# Changes to an antibody Fv against phosphoglycerate mutase

The target is phosphoglycerate mutase from Micromonosporaceae: MLVSCQEPKARQTLEPAGHVFTDARFNEVARNEPYHGDFRARRSAYLAGADHPGWEPREQVAARFDAGISHWHLRAATRPLVVATHGMAMTLWLADAINLADPPGFWDDIRLPDLFEVNLASRTADRVVSTLLFQSP

The starting Fv, numbered sequentially along each chain: VH: EVQLVESGAEVVKPGASVKMSCKASGYTFTKYAMHWIKQTPGQGLEWIGAINTKSGRTSYTQKFKVKATLTSDKSSSTAYMQLSSLTSEDSAVYFCARHPLYSVPRLDYWGQGTSVTVSS VL: DIVMTQSPASLTVSLGQRATISCRASKSLSKYGTNLLHWYQQRPGQPPKLLIYLASNLESGVPARFNGSGSGTDFTLNIHPVEEEDAATYYCQHAYKFPLTFGSGTKLEIK

Predicted complex (target, then binder):
Amino acid sequence: MLVSCQEPKARQTLEPAGHVFTDARFNEVARNEPYHGDFRARRSAYLAGADHPGWEPREQVAARFDAGISHWHLRAATRPLVVATHGMAMTLWLADAINLADPPGFWDDIRLPDLFEVNLASRTADRVVSTLLFQSP
Amino acid sequence: EVQLVESGAEVVKPGASVKMSCKASGYTFTKYAMHWIKQTPGQGLEWIGAINTKSGRTSYTQKFKVKATLTSDKSSSTAYMQLSSLTSEDSAVYFCARHPLYSVPRLDYWGQGTSVTVSS
Amino acid sequence: DIVMTQSPASLTVSLGQRATISCRASKSLSKYGTNLLHWYQQRPGQPPKLLIYLASNLESGVPARFNGSGSGTDFTLNIHPVEEEDAATYYCQHAYKFPLTFGSGTKLEIK
Repeated sequence: MLVSCQEPKARQTLEPAGHVFTDARFNEVARNEPYHGDFRARRSAYLAGADHPGWEPREQVAARFDAGISHWHLRAATRPLVVATHGMAMTLWLADAINLADPPGFWDDIRLPDLFEVNLASRTADRVVSTLLFQSP
Repeated sequence: EVQLVESGAEVVKPGASVKMSCKASGYTFTKYAMHWIKQTPGQGLEWIGAINTKSGRTSYTQKFKVKATLTSDKSSSTAYMQLSSLTSEDSAVYFCARHPLYSVPRLDYWGQGTSVTVSS
Repeated sequence: DIVMTQSPASLTVSLGQRATISCRASKSLSKYGTNLLHWYQQRPGQPPKLLIYLASNLESGVPARFNGSGSGTDFTLNIHPVEEEDAATYYCQHAYKFPLTFGSGTKLEIK
């Protein structure tokens, strides 16, 4: 079962593997950012708990992401669920789902592209070392 | 074989600082957070804080935010804790314990403990 | 902070019998159908050792006579049959959020 956020680049990452559904619940954090400045510092602070005016509340991001996971996990039945999404939204969901010790540190460690296998029974996330299937030239 | 080897016992005067170490071997150091736990004689366990050994980011229980400073050195696979402005209440055994990054916090391996005695 | 309450503070059990240790959390530790609670064993003069994770899963190398159960706010560690090597202090710990907190411990003695 392949599902993507609405961003075209995310969907295109999965399309070589088959049909891709879209779901806005996997969209990146809705936010207003300054035209310039240290974007990584502001994003890191937000992931650490700082509130920024005009940014989606962290609890809301985690809740909508979780609702998406629950919906598509049910529809996938015995098939694996593969979700193409954005780094901050995924980090907020994982921070809630597996109680990440350092959400900004996880976010800084994300590669482009990257692939994580999440096991909710054991509350673990593991990077899949070989991600060549979804490389974008 | 996984090992966490902590530095030796410390006897120090009130007001001093102490820096203890926890040297890791037998696993990839940067795949685990390092936690520090205080045990006083006859008391329970108190979580002090943790360091992400890959990023260097730290978190602390509020009680220890000023008392303790966590650092690590990737090249020597060693985590450190410094305790400052010591009082008799800081006399305890201090454990390091590892936690696999990107998992629920479980302390799956512990060092042998460092005894700190603050004598007046 | 989540408060972890253990009972009893100590107990004495005859060899081969059942030991039962209780742990209560000040809020539910349930998340996504699993409970974020761990049990540790600390023998005299040794560091704590992870015994059970996520309420009911035995850590590798832990004997099957150890059993964790419970959900939400109420958890139980059972040891049956009790052996001499089980003389230790047992701690529960929540992993629901930071800061992590431990129960006050339960000392098990074998008579």

All structures and binding outcomes here are computed predictions, not measurements.

## Heavy-chain V104N

Heavy-chain V104, in CDR-H3, rests against target R123 and forms backbone hydrogen bonds with target I98 and R123. V104N is predicted to strengthen binding and becomes the baseline. Asparagine keeps both R123 contacts and bonds to the I98 backbone through its side chain. An amide probably suits this stretch of accessible backbone better than valine's methyl groups do.

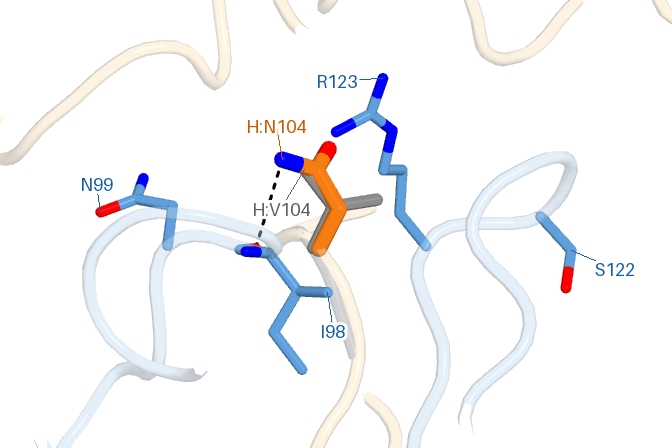
Heavy-chain V104N, old side chain gray and new orange, with target I98, N99, S122 and R123 in blue. The close-ups each come from a single predicted structure, whose polar contacts are dashed; only those that persist from model to model count as bonds in the text.

## Heavy-chain N104K

Lysine replaces the asparagine that now bridges target I98 and R123. The variant is predicted to perform far worse than the baseline. No reliable pose emerges, but a long, positive side chain plausibly fits badly beside an arginine.

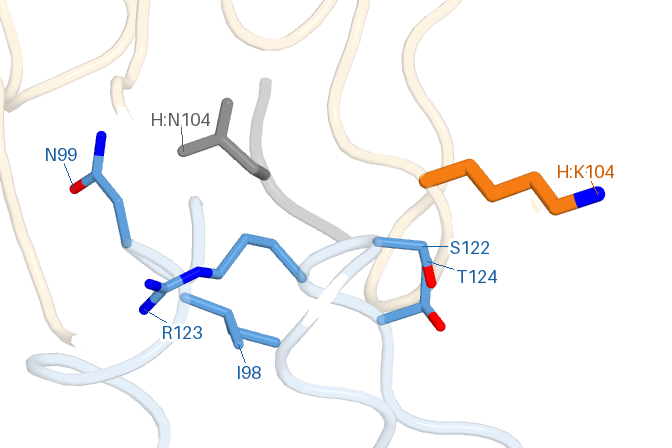
Heavy-chain N104K laid onto the earlier pose, with target I98, N99, S122, R123 and T124.

## Heavy-chain R57L/light-chain L54S

Heavy-chain R57, in CDR-H2, lies against target D102 and P104, while light-chain L54, in CDR-L2, touches target S122 and R123. Predicted affinity is much lower, and the complex cannot be modelled with confidence. Losing positive charge near the aspartate could be responsible, as could losing the leucine's packing.

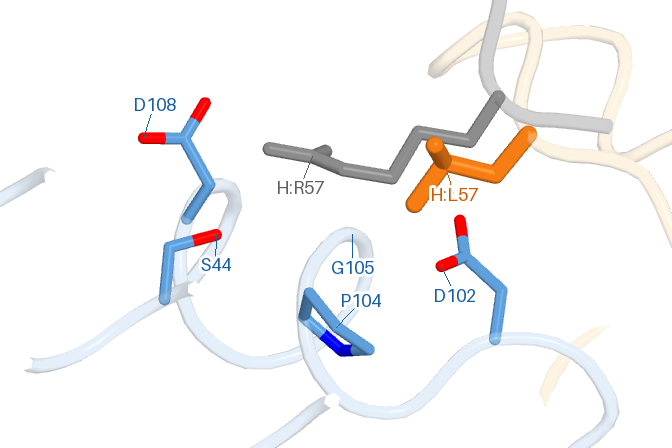
Heavy-chain R57L with target S44, D102, P104, G105 and D108.

## Light-chain K97T

Light-chain K97, in CDR-L3, only grazes target N99. In the model, K97T appears to compromise binding. Threonine is just as peripheral. Elsewhere, light-chain Y32 gains contacts with target W93 and L120 and loses a backbone hydrogen bond to target R123. These shifts do not clearly explain the decline.

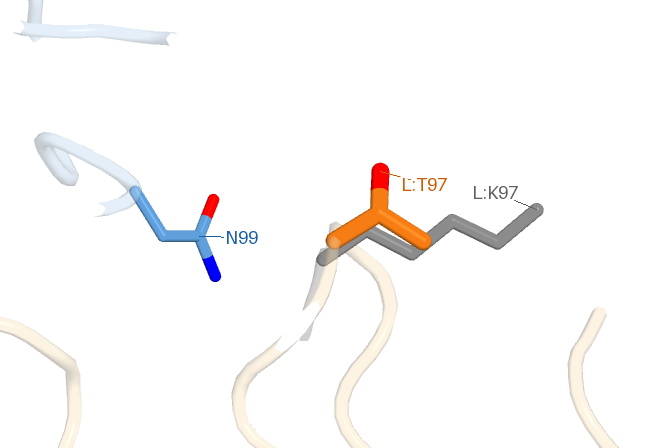
Light-chain K97T with target N99.

## Light-chain K31R/A95Y

Light-chain K31, in CDR-L1, forms a salt bridge with target D96 and hydrogen-bonds to that residue's backbone and to target R123. Light-chain A95, in CDR-L3, bonds through its backbone to target N99. The pair is predicted to weaken binding sharply, leaving no trustworthy pose. Tyrosine may be too bulky for the alanine's place, though the arginine could also contribute.

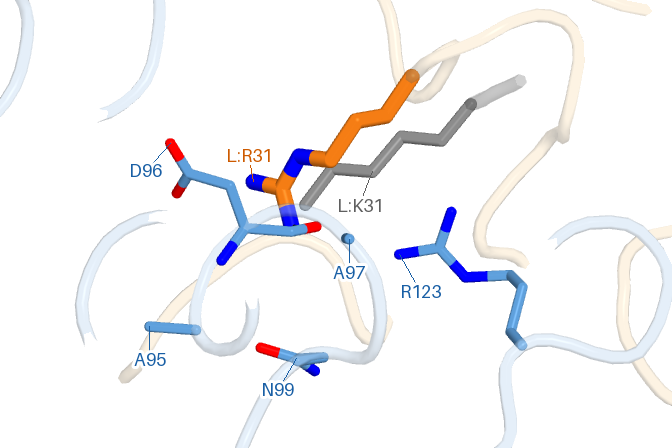
Light-chain K31R with target A95, D96, A97, N99 and R123.

## Light-chain F98Y

Light-chain F98, in CDR-L3, sits against target N99 and A101. The F98Y variant is predicted to perform worse than the baseline. The ring keeps both contacts, but heavy-chain N104 moves its side-chain hydrogen bond from the backbone of target I98 to that of S122. The added hydroxyl gains no evident partner and may disturb the neighbouring fit.

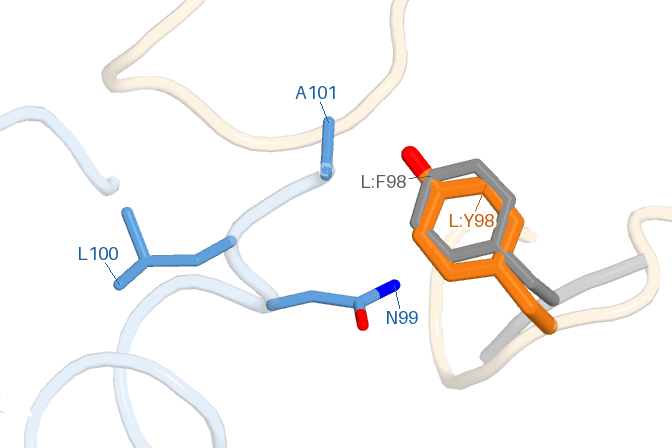
Light-chain F98Y with target N99, L100 and A101.

## Heavy-chain Y102F/N104L

Heavy-chain Y102, in CDR-H3, contacts target F106, F116 and A125 and hydrogen-bonds to target D109, while heavy-chain N104 bridges target I98 and R123. Predicted affinity falls far below the baseline. Backbone hydrogen bonds persist, but the side-chain bonds to D109 and I98 disappear, along with the F116 contact. Light-chain L36 and L54 also lose their packing against R123. Removing the polar groups is a likely cause, though the two changes cannot be separated.

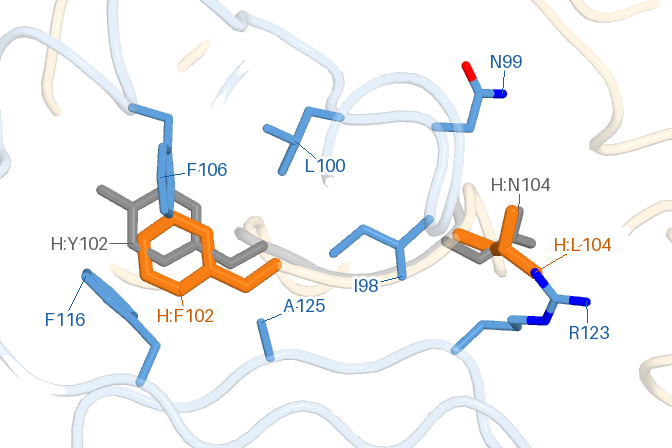
Heavy-chain Y102F/N104L with target I98, N99, L100, F106, F116, R123 and A125.

## Heavy-chain P100R/light-chain L36V

Heavy-chain P100, in CDR-H3, has no consistent target contact, and light-chain L36, in CDR-L1, leans on target R123. In the model, the pair appears to boost binding, and both changes join the baseline. The new arginine forms a salt bridge with target D126, while the shorter valine hardly reaches R123. The added charge pair is a plausible explanation, but neither change is tested alone.

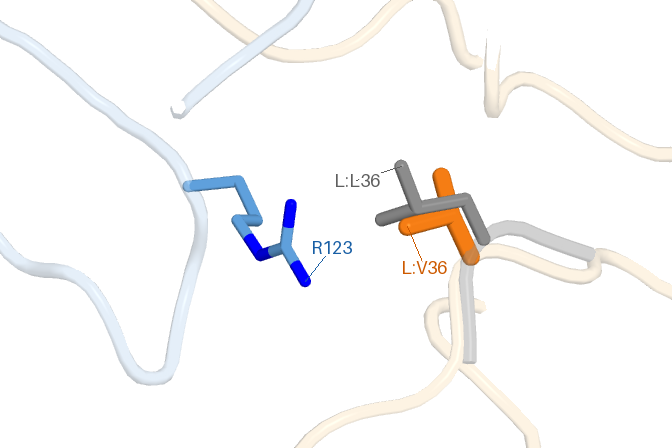
Light-chain L36V with target R123.

## Heavy-chain Y102D/S103L

Heavy-chain Y102 now nestles among target L100, F106, D109 and A125, and heavy-chain S103 touches target T124. These changes are predicted to weaken binding greatly, with no dependable pose. Aspartate would remove the aromatic packing and bring negative charge toward D109, while leucine might crowd T124.

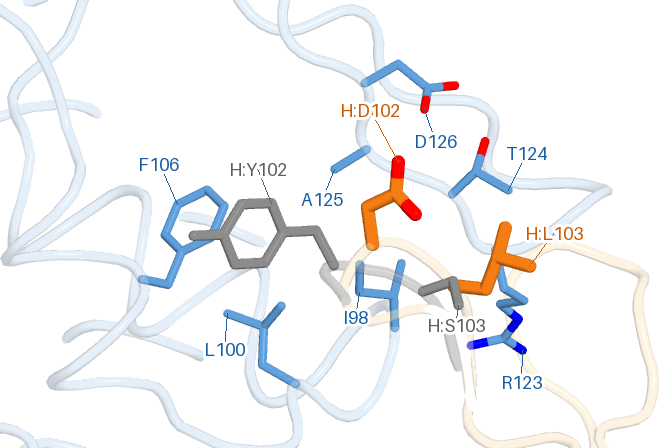
Heavy-chain Y102D/S103L with target I98, L100, F106, R123, T124, A125 and D126.

## Heavy-chain P105S

Heavy-chain P105, in CDR-H3, presses against target N99. The P105S variant is predicted to perform worse than the baseline. Serine scarcely meets N99, heavy-chain N104 loses its bond to target I98, and light-chain L54 no longer rests on target R123. Proline probably provides both a contact surface and a restraint on the loop.

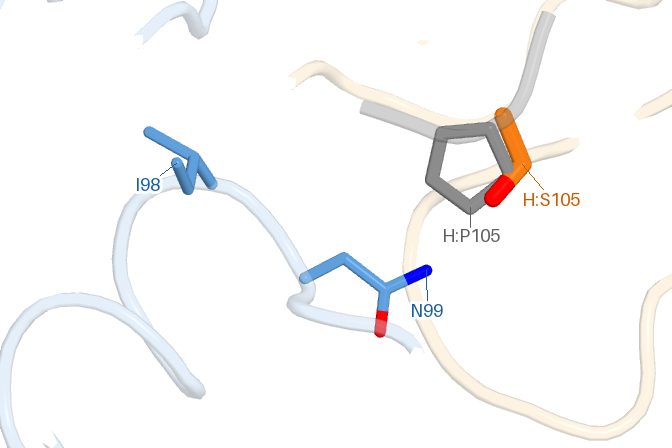
Heavy-chain P105S with target I98 and N99.

## Heavy-chain N104K/light-chain Y96K

Heavy-chain N104 bonds to target I98 and R123, whereas light-chain Y96, in CDR-L3, only brushes target N99. Predicted affinity is far lower, and no convincing pose is found. N104K was already very damaging alone, so it may be enough to explain this, leaving the effect of Y96K unknown.

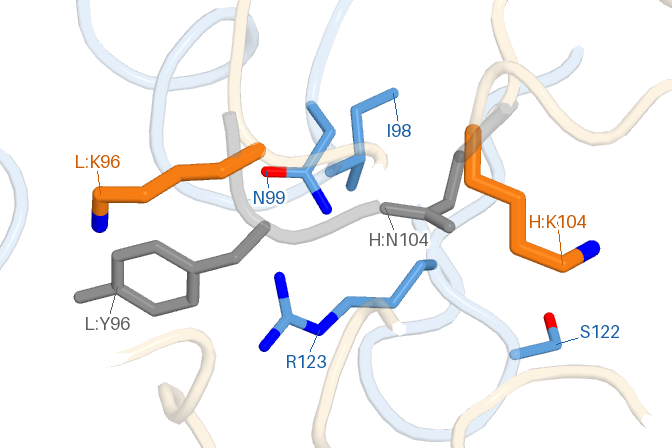
Heavy-chain N104K/light-chain Y96K with target I98, N99, S122 and R123.

## Heavy-chain P105V/light-chain K97R

Both old residues meet target N99, heavy-chain P105 closely and light-chain K97 marginally. In the model, the pair appears to compromise binding severely. There is no reliable structure to inspect. Loss of proline's restraint would agree with P105S, but K97R may share the blame.

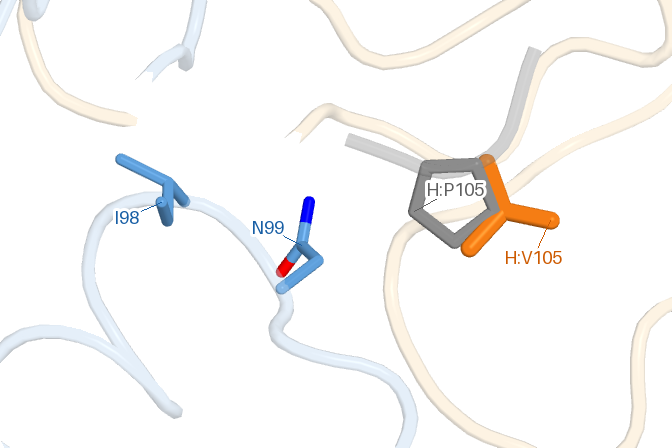
Heavy-chain P105V with target I98 and N99.

## Heavy-chain S103D/N104D

Aspartates replace heavy-chain S103, beside target T124, and heavy-chain N104, between target I98 and R123. The pair is predicted to leave binding about unchanged, so the baseline stays. Heavy-chain D104 gains a salt bridge with R123 but gives up the I98 bond. Heavy-chain D103 still touches T124 but lies near the like charge of target D126, and light-chain K31 and T34 lose hydrogen bonds to R123. Gains and losses may roughly cancel.

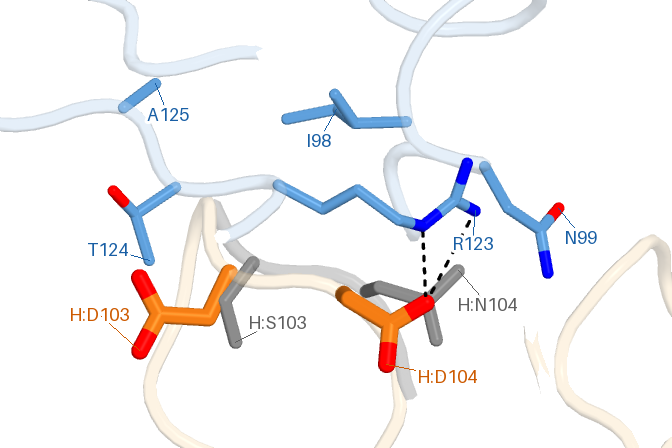
Heavy-chain S103D/N104D with target I98, N99, R123, T124 and A125.

## Light-chain Y32F/T34V

In CDR-L1, light-chain Y32 hydrogen-bonds to target D66 and W93 and contacts target A97, L120 and R123. Light-chain T34 hydrogen-bonds to that same arginine. The variant is predicted to perform worse than the baseline. Phenylalanine lies against D66, W93, A97 and R123, and valine against R123, but those hydrogen bonds are gone. Packing alone seems a poor substitute for one or both hydroxyls.

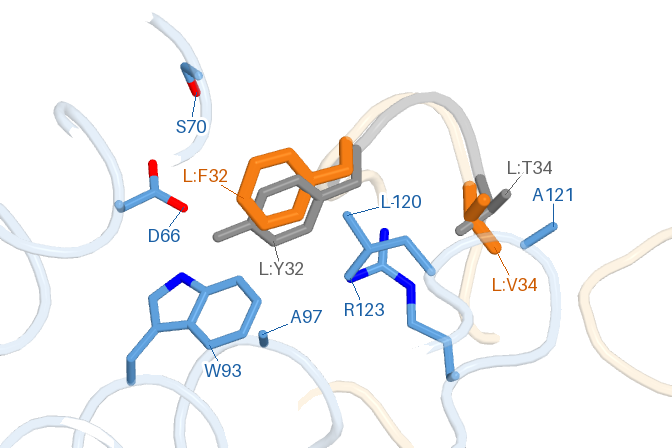
Light-chain Y32F/T34V with target D66, S70, W93, A97, L120, A121 and R123.

## Heavy-chain T53P/light-chain Y96R

Heavy-chain T53, in CDR-H2, makes no lasting target contact, and light-chain Y96 just skims target N99. Predicted affinity is higher, and both changes are kept. Proline makes no lasting contact either, arginine lightly touches target D96 and N99, and light-chain V36 now settles against target R123. The contacts explain little of the gain. Proline might stiffen its loop, or arginine might benefit from the nearby acid.

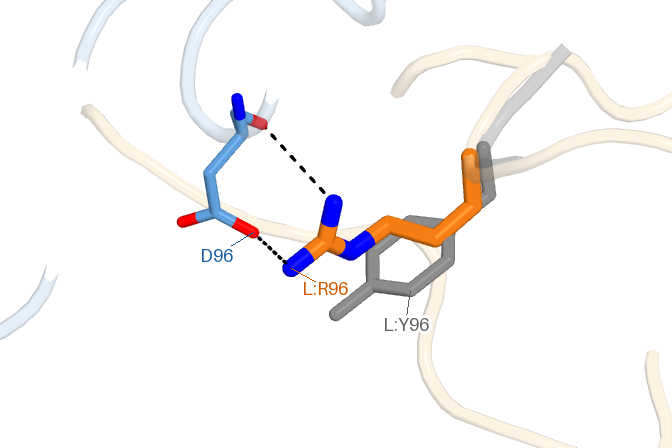
Light-chain Y96R with target D96.

## The resulting design

The best design carries heavy-chain T53P/P100R/V104N and light-chain L36V/Y96R. It is predicted to bind far better than the starting Fv, with a confidently modelled interface.

Its sequence: VH: EVQLVESGAEVVKPGASVKMSCKASGYTFTKYAMHWIKQTPGQGLEWIGAINPKSGRTSYTQKFKVKATLTSDKSSSTAYMQLSSLTSEDSAVYFCARHRLYSNPRLDYWGQGTSVTVSS VL: DIVMTQSPASLTVSLGQRATISCRASKSLSKYGTNVLHWYQQRPGQPPKLLIYLASNLESGVPARFNGSGSGTDFTLNIHPVEEEDAATYYCQHARKFPLTFGSGTKLEIK

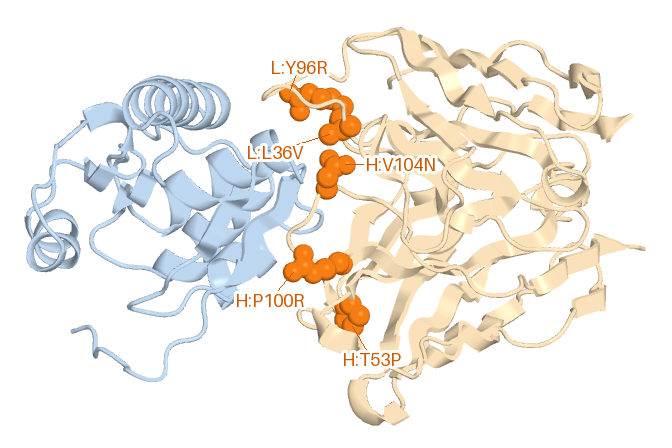
The final complex, target pale blue and binder pale orange, with side chains that differ from the start as orange spheres.

## What this target wants from a binder

The predictions favor a CDR-H3 that hydrogen-bonds to the target backbone at I98, R123 and A125. On the heavy chain, that means tyrosine at 102 for packing and its bond to target D109, a compact polar residue such as asparagine at 104, and proline at 105 against target N99. Heavy-chain R100 adds a salt bridge to target D126, though its benefit is seen only within a pair of changes. Heavy-chain K54 and R57 likewise supply positive charge to the target's acidic D102, D108 and D109.

On the light chain, the predictions favor keeping the hydroxyl-bearing pair Y32 and T34, phenylalanine over tyrosine at 98, and lysine over threonine at 97. K31, facing target D66 and D96, and the small A95 are also best retained, on the evidence of changing both together.

They disfavor lysine at heavy-chain 104, beside target R123, and replacing heavy-chain P105. They also disfavor trading hydrogen-bonding side chains for purely hydrophobic ones, even when the shapes are similar.